The target was a DUF1018 domain-containing protein from unclassified Flavobacteriaceae.

Target sequence: MKVTKQQIKVIFAVLPAAYRSDKELCADLIQQFTKDWDKTSTTDLSFKQANELIERFGGKAQTYDHWGKFDFKQTSHRLVLSLVNQMQWQTYSQKYRGMIADMQRFSEWLKSDKSPVKKPLQKMNSKEVSKIIVALENMVASK

Starting minibinder sequence: MLSKEEKLEKEKEKIRRLFKRLREYIEKNDVDDDEIDEFIKYVDYLINRVPKEFRKDLAKELNKEIDKVIKLYSEKKRRRR

All structures and binding outcomes described here were computed, and no affinity measurement supports them.

## Trial 1: I40->T/Y45->V/D67->F

In the starting design, the first baseline, I40 packed against the target's F70 and F72, Y45 lay against its Q90, M99 and I100, and D67 formed a salt bridge with its R78. Variant I40->T/Y45->V/D67->F showed a large loss in predicted affinity and could not be placed reliably on the target. Reduced nonpolar surface and the missing charge may both have contributed, but their effects were inseparable.

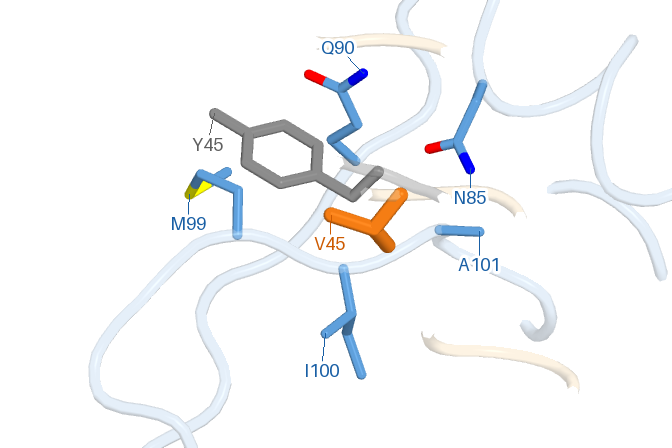
Y45->V, overlaid on the earlier pose near Q90, M99 and I100, with the old side chain gray, the new one orange and target residues blue. Dashes in these pictures mark polar contacts in a single prediction; some don't hold up in repeat predictions, and the text doesn't count them.

## Trial 2: S74->D

S74, on the binder's third helix, had no consistent target contact. When S74->D was introduced, predicted binding held steady. The aspartate paired with the target's K73 while the binder's D33 lost that same partner, so one salt bridge probably just replaced another.

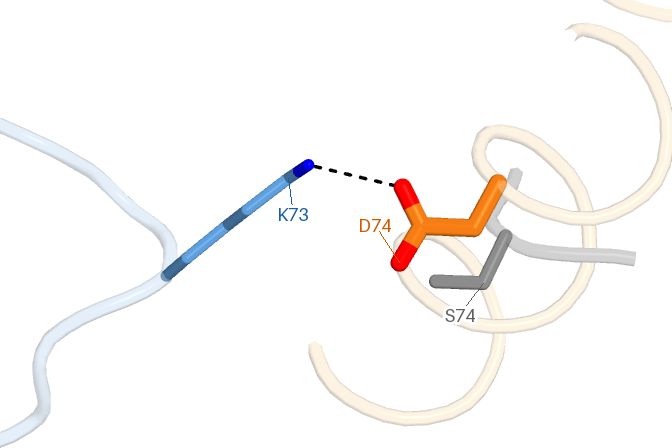
S74->D beside the target's K73.

## Trial 3: N48->K

N48, on the binder's second helix, rested against the target's N85 and Q86. The modelled N48->K complex bound about as tightly as the baseline. Lysine kept those contacts and hydrogen-bonded to the target's S82, but the binder's D44 stopped packing against that serine, which may have offset any benefit.

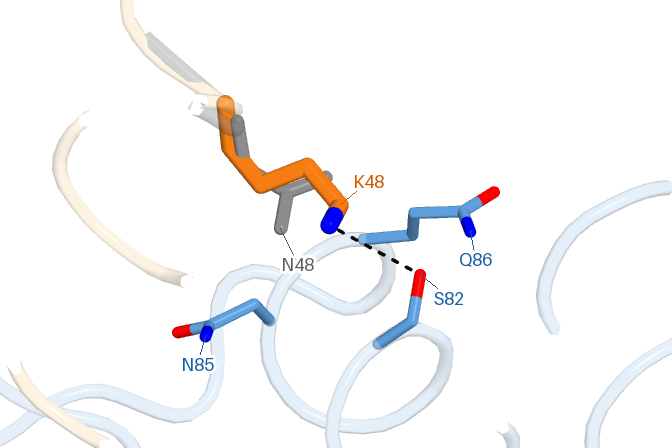
N48->K with the target's S82, N85 and Q86.

## Trial 4: Y25->E/N48->Q/N63->F

The binder's Y25, on the first helix, had no lasting target contact, N48 touched the target's N85 and Q86, and N63 hydrogen-bonded to its R78. In the predictions, Y25->E/N48->Q/N63->F appeared neutral. Q48 hydrogen-bonded to the target's S82 and F63 packed against its T75 and R78, while E25 made no regular contact. Other binder residues lost interactions with the target's F72 and K73, so gains and losses may have cancelled.

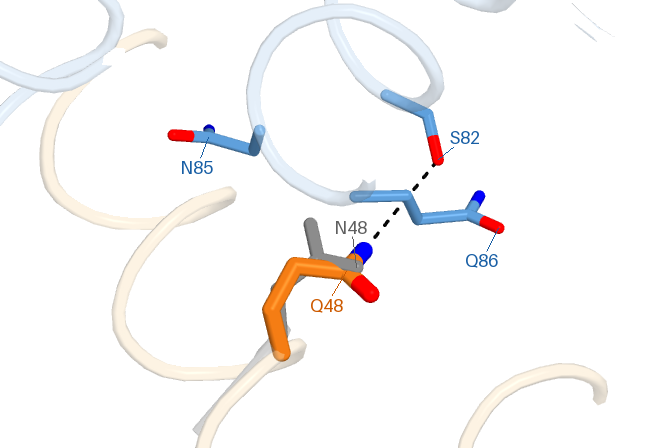
N48->Q with the target's S82, N85 and Q86.

## Trial 5: E38->N

E38, on the binder's second helix, only grazed the target's Y96 and I100. The model suggested that E38->N left affinity lower than before. Asparagine still brushed Y96, and so small a difference in contacts did not explain the decline, although the lost negative charge may have mattered.

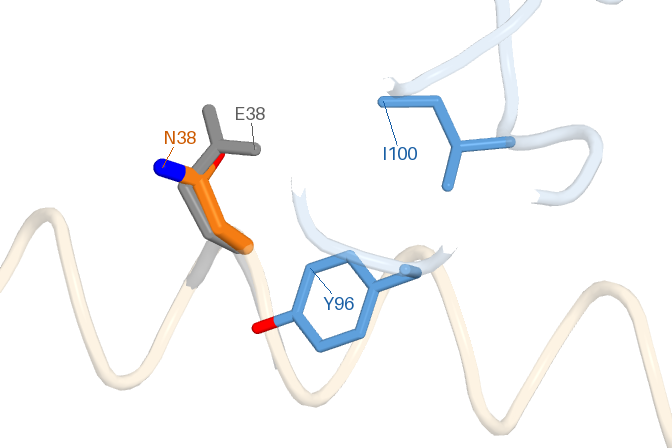
E38->N near the target's Y96 and I100.

## Trial 6: Y45->L

The binder's Y45 lay against the target's strand residues Q90, M99 and I100. Variant Y45->L showed a large loss in computed affinity, and no dependable binding arrangement emerged. Hydrophobicity alone was evidently insufficient, and this surface probably needed the broad, flat face of an aromatic ring.

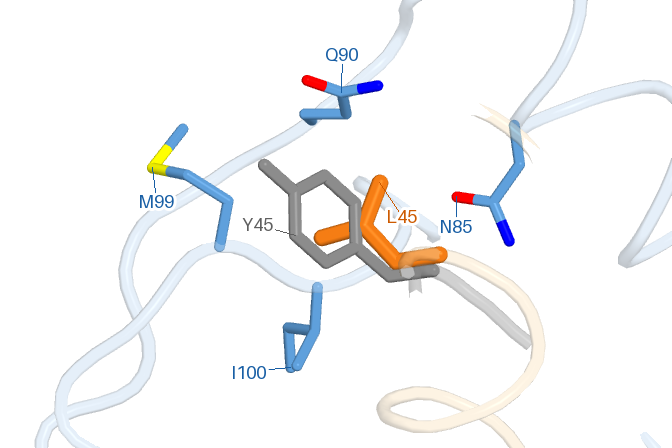
Y45->L with the target's N85, Q90, M99 and I100.

## Trial 7: K41->M/Y45->F/N63->F

The binder's K41 lay among the target's nonpolar F70, L81 and I100, Y45 touched its Q90, M99 and I100, and N63 hydrogen-bonded to its R78. With K41->M/Y45->F/N63->F, predicted binding improved, and the variant became the baseline.

M41 packed against the target's F70, L81, A101 and M103, F45 retained Q90 and M99, and F63 met T75, R78 and L79, with a backbone hydrogen bond to R78. The binder's E35 and E38 also gained salt bridges to the target's K95, while D33 and I36 lost contacts. Replacing a charged residue in a hydrophobic patch with flexible, nonpolar methionine was a plausible benefit, although no change was isolated.

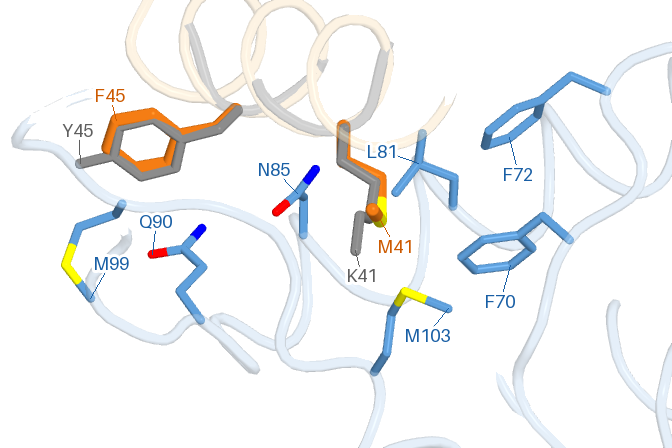
K41->M/Y45->F with the target's F70, L81, Q90, M99 and M103.

## Trial 8: E38->F

The binder's E38 now formed a salt bridge with the target's K95 and packed against its Y96. The E38->F complex was predicted to bind far less tightly than the baseline. Phenylalanine touched Y96 and I100, but K95 lost its pairing with both this position and the binder's E35. As with asparagine, the result suggested that the negative charge was valuable here.

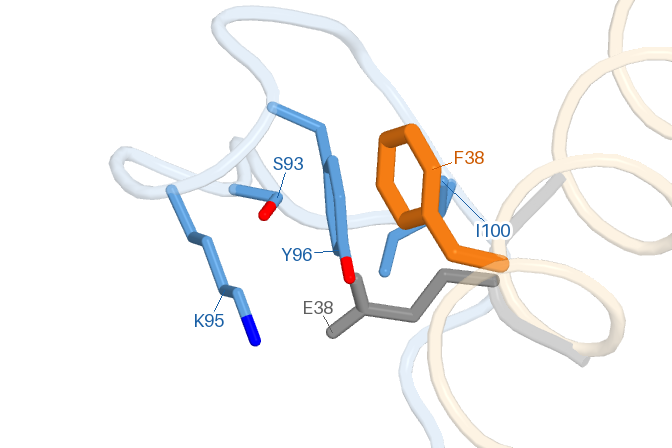
E38->F with the target's K95, Y96 and I100.

## Trial 9: I66->K

I66, on the binder's third helix, packed against the target's R78. In the calculations, I66->K appeared to compromise binding severely, leaving the binder's placement uncertain. Lysine probably both disturbed nonpolar packing and repelled the positively charged arginine.

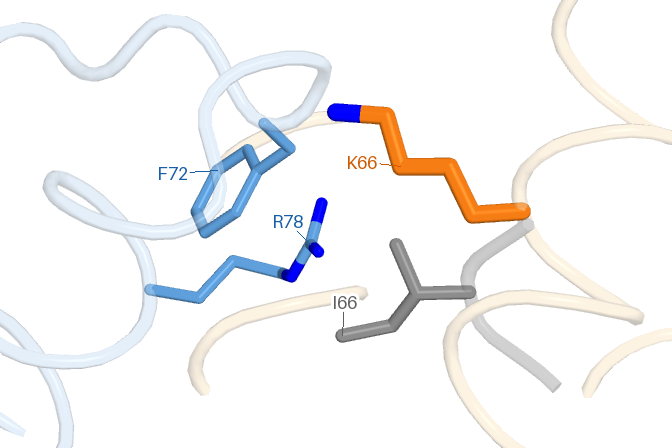
I66->K near the target's F72 and R78.

## Trial 10: D37->P/E38->Q/I70->H

The binder's D37 touched the target's F72, E38 engaged its K95 and Y96, and I70 packed against its F72 and K73. The model suggested that D37->P/E38->Q/I70->H left affinity far lower than before, and it yielded no trustworthy complex. Proline could have distorted the second helix, glutamine removed a charge, and histidine brought polarity to a nonpolar contact. Any of these might have been responsible.

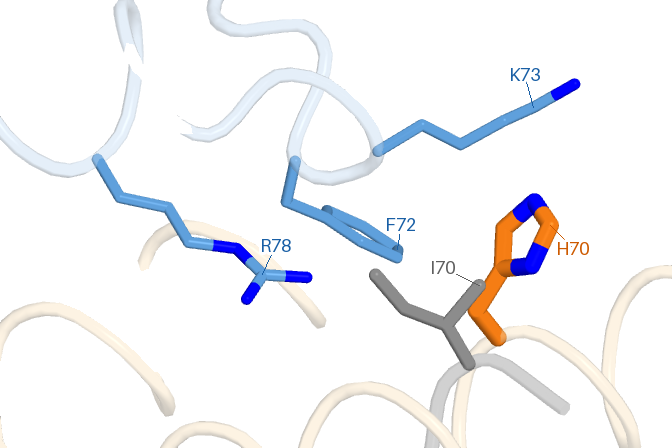
I70->H near the target's F72, K73 and R78.

## Trial 11: A59->Q

A59, on the binder's third helix, made no persistent target contact. Variant A59->Q showed a gain in predicted affinity and was carried forward. The longer glutamine reached toward the target's L79 and S82, but touched them too lightly to account convincingly for the gain.

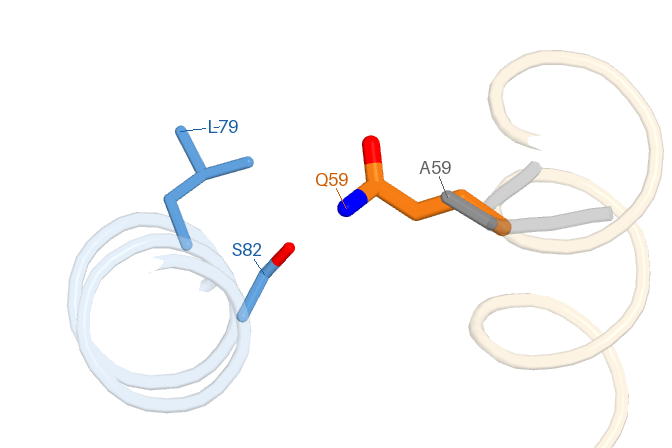
A59->Q near the target's L79 and S82.

## Trial 12: F63->N

The binder's F63 packed against the target's T75, R78 and L79 and shared a backbone hydrogen bond with R78. When F63->N restored the original residue, predicted binding held steady, and the baseline kept phenylalanine. Asparagine preserved the hydrogen bond without the packing, suggesting that the ring had contributed little to the gain in trial 7.

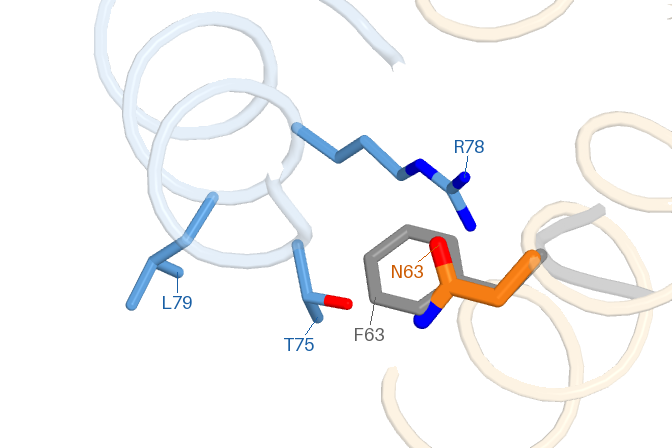
F63->N with the target's T75, R78 and L79.

## Trial 13: D44->L

D44, on the binder's second helix, packed against the target's L81 and hydrogen-bonded to its N85. The modelled D44->L complex bound much less tightly than the baseline. Leucine still touched L81, but the hydrogen bond to N85 now involved backbone. The site probably required a small polar side chain able to accept that bond itself.

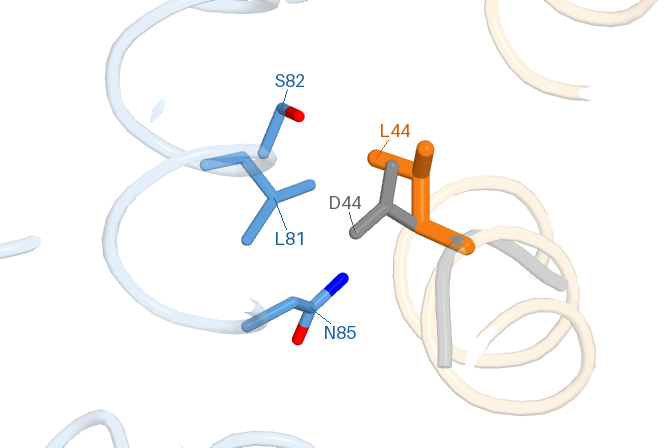
D44->L with the target's L81, S82 and N85.

## Trial 14: F45->Y/F63->D/D67->E

The binder's F45 touched the target's Q90 and M99, F63 lay against its T75, R78 and L79, and D67 paired with R78. Computationally, F45->Y/F63->D/D67->E appeared neutral and was not retained. Tyrosine kept the same partners, consistent with either ring being acceptable. E67 made only marginal contact with R78, but D63 formed a salt bridge to it and may have compensated.

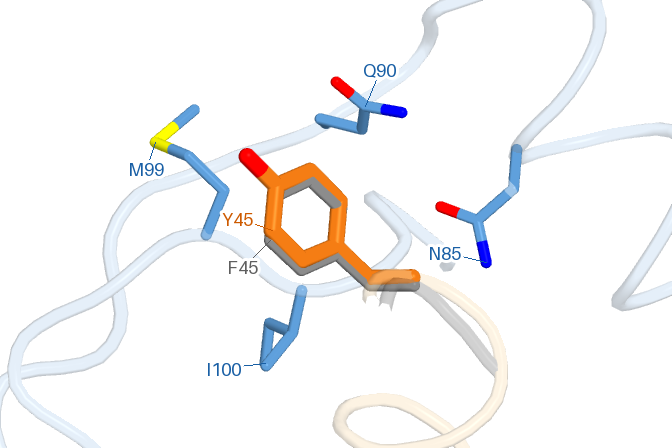
F45->Y with the target's N85, Q90, M99 and I100.

## Trial 15: N48->Q

The binder's N48 touched the target's N85 and Q86 and hydrogen-bonded to the N85 backbone. The model suggested that N48->Q left affinity higher than before, and this variant became the baseline. Glutamine exchanged those contacts for a hydrogen bond to the target's S82. That bond had also formed in trials 3 and 4 without a net gain, so any benefit probably depended on the side chain and the surrounding sequence.

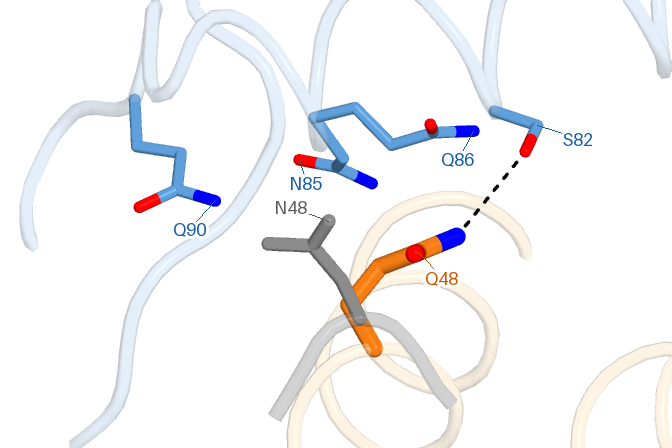
N48->Q with the target's S82, N85, Q86 and Q90.

## Trial 16: M41->Y

The binder's M41 nestled among the target's F70, F72, L81, A101 and M103. Variant M41->Y showed a large loss in predicted affinity. Tyrosine lost F72 and A101, and the bridge between the binder's E35 and the target's K95 disappeared. The rigid, bulky ring probably fitted poorly where flexible chains had been accommodated.

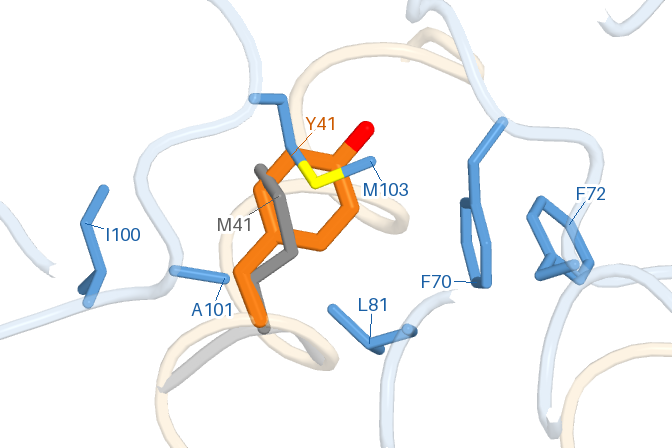
M41->Y with the target's F70, F72, L81, A101 and M103.

## Trial 17: D67->T

The binder's D67 formed a salt bridge with the target's R78. When D67->T was introduced, predicted binding declined sharply. Threonine made no stable target contact, and the binder's F63 lost its packing on the target's T75 and L79 and its hydrogen bond to R78. Unlike in trial 14, no replacement acid paired with the arginine, which probably explained the difference.

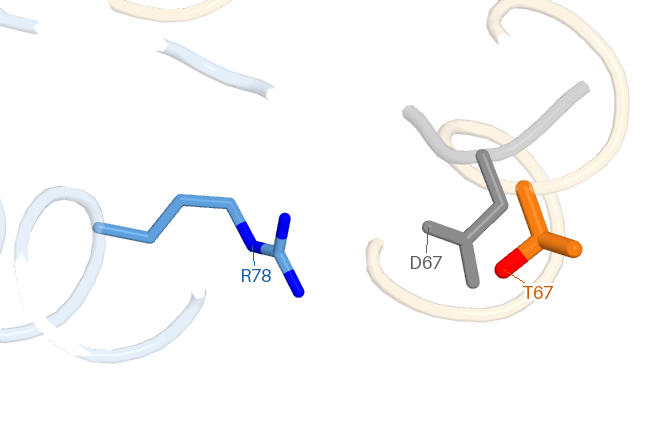
D67->T beside the target's R78.

## The final design and the target's preferences

The best design came from trial 15 and carried K41->M/Y45->F/N48->Q/A59->Q/N63->F. Its interface was modelled with confidence, and it was predicted to bind far better than the starting design.

Final sequence: MLSKEEKLEKEKEKIRRLFKRLREYIEKNDVDDDEIDEFIMYVDFLIQRVPKEFRKDLQKELFKEIDKVIKLYSEKKRRRR

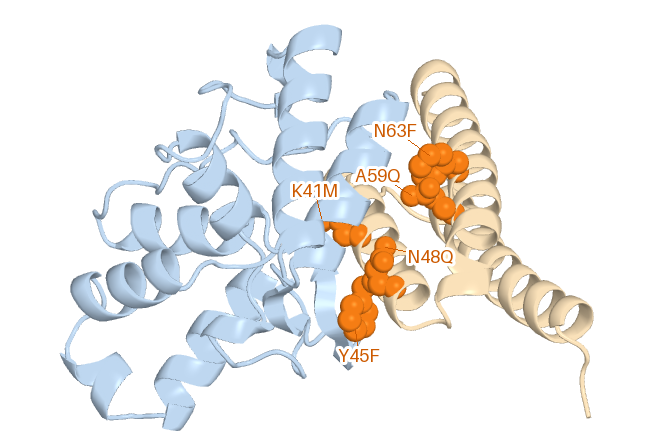
The final complex, with the target pale blue, the binder pale orange and side chains differing from the start shown as orange spheres.

The predictions favored an interface carried by the binder's second and third helices. At its nonpolar center, they favored flexible methionine at binder position 41, against the target's F70, F72, L81, A101 and M103, and phenylalanine or tyrosine at 45, against Q90 and M99. Isoleucine at 66 suited the target's R78, while the isoleucines at 40 and 70 covered its F72 but were never varied alone.

Around this center, the predictions favored acids at binder position 38 near the target's K95, at 44 facing N85, and at 67 facing R78, where an acid at 63 might substitute. Glutamines at 48 and 59 were preferred near the target's S82, and position 63 was otherwise permissive. The choices to avoid, on this computed evidence, were tyrosine at 41, an aliphatic residue at 45, a positive charge at 66, and uncharged replacements for the acids at 38, 44 and 67.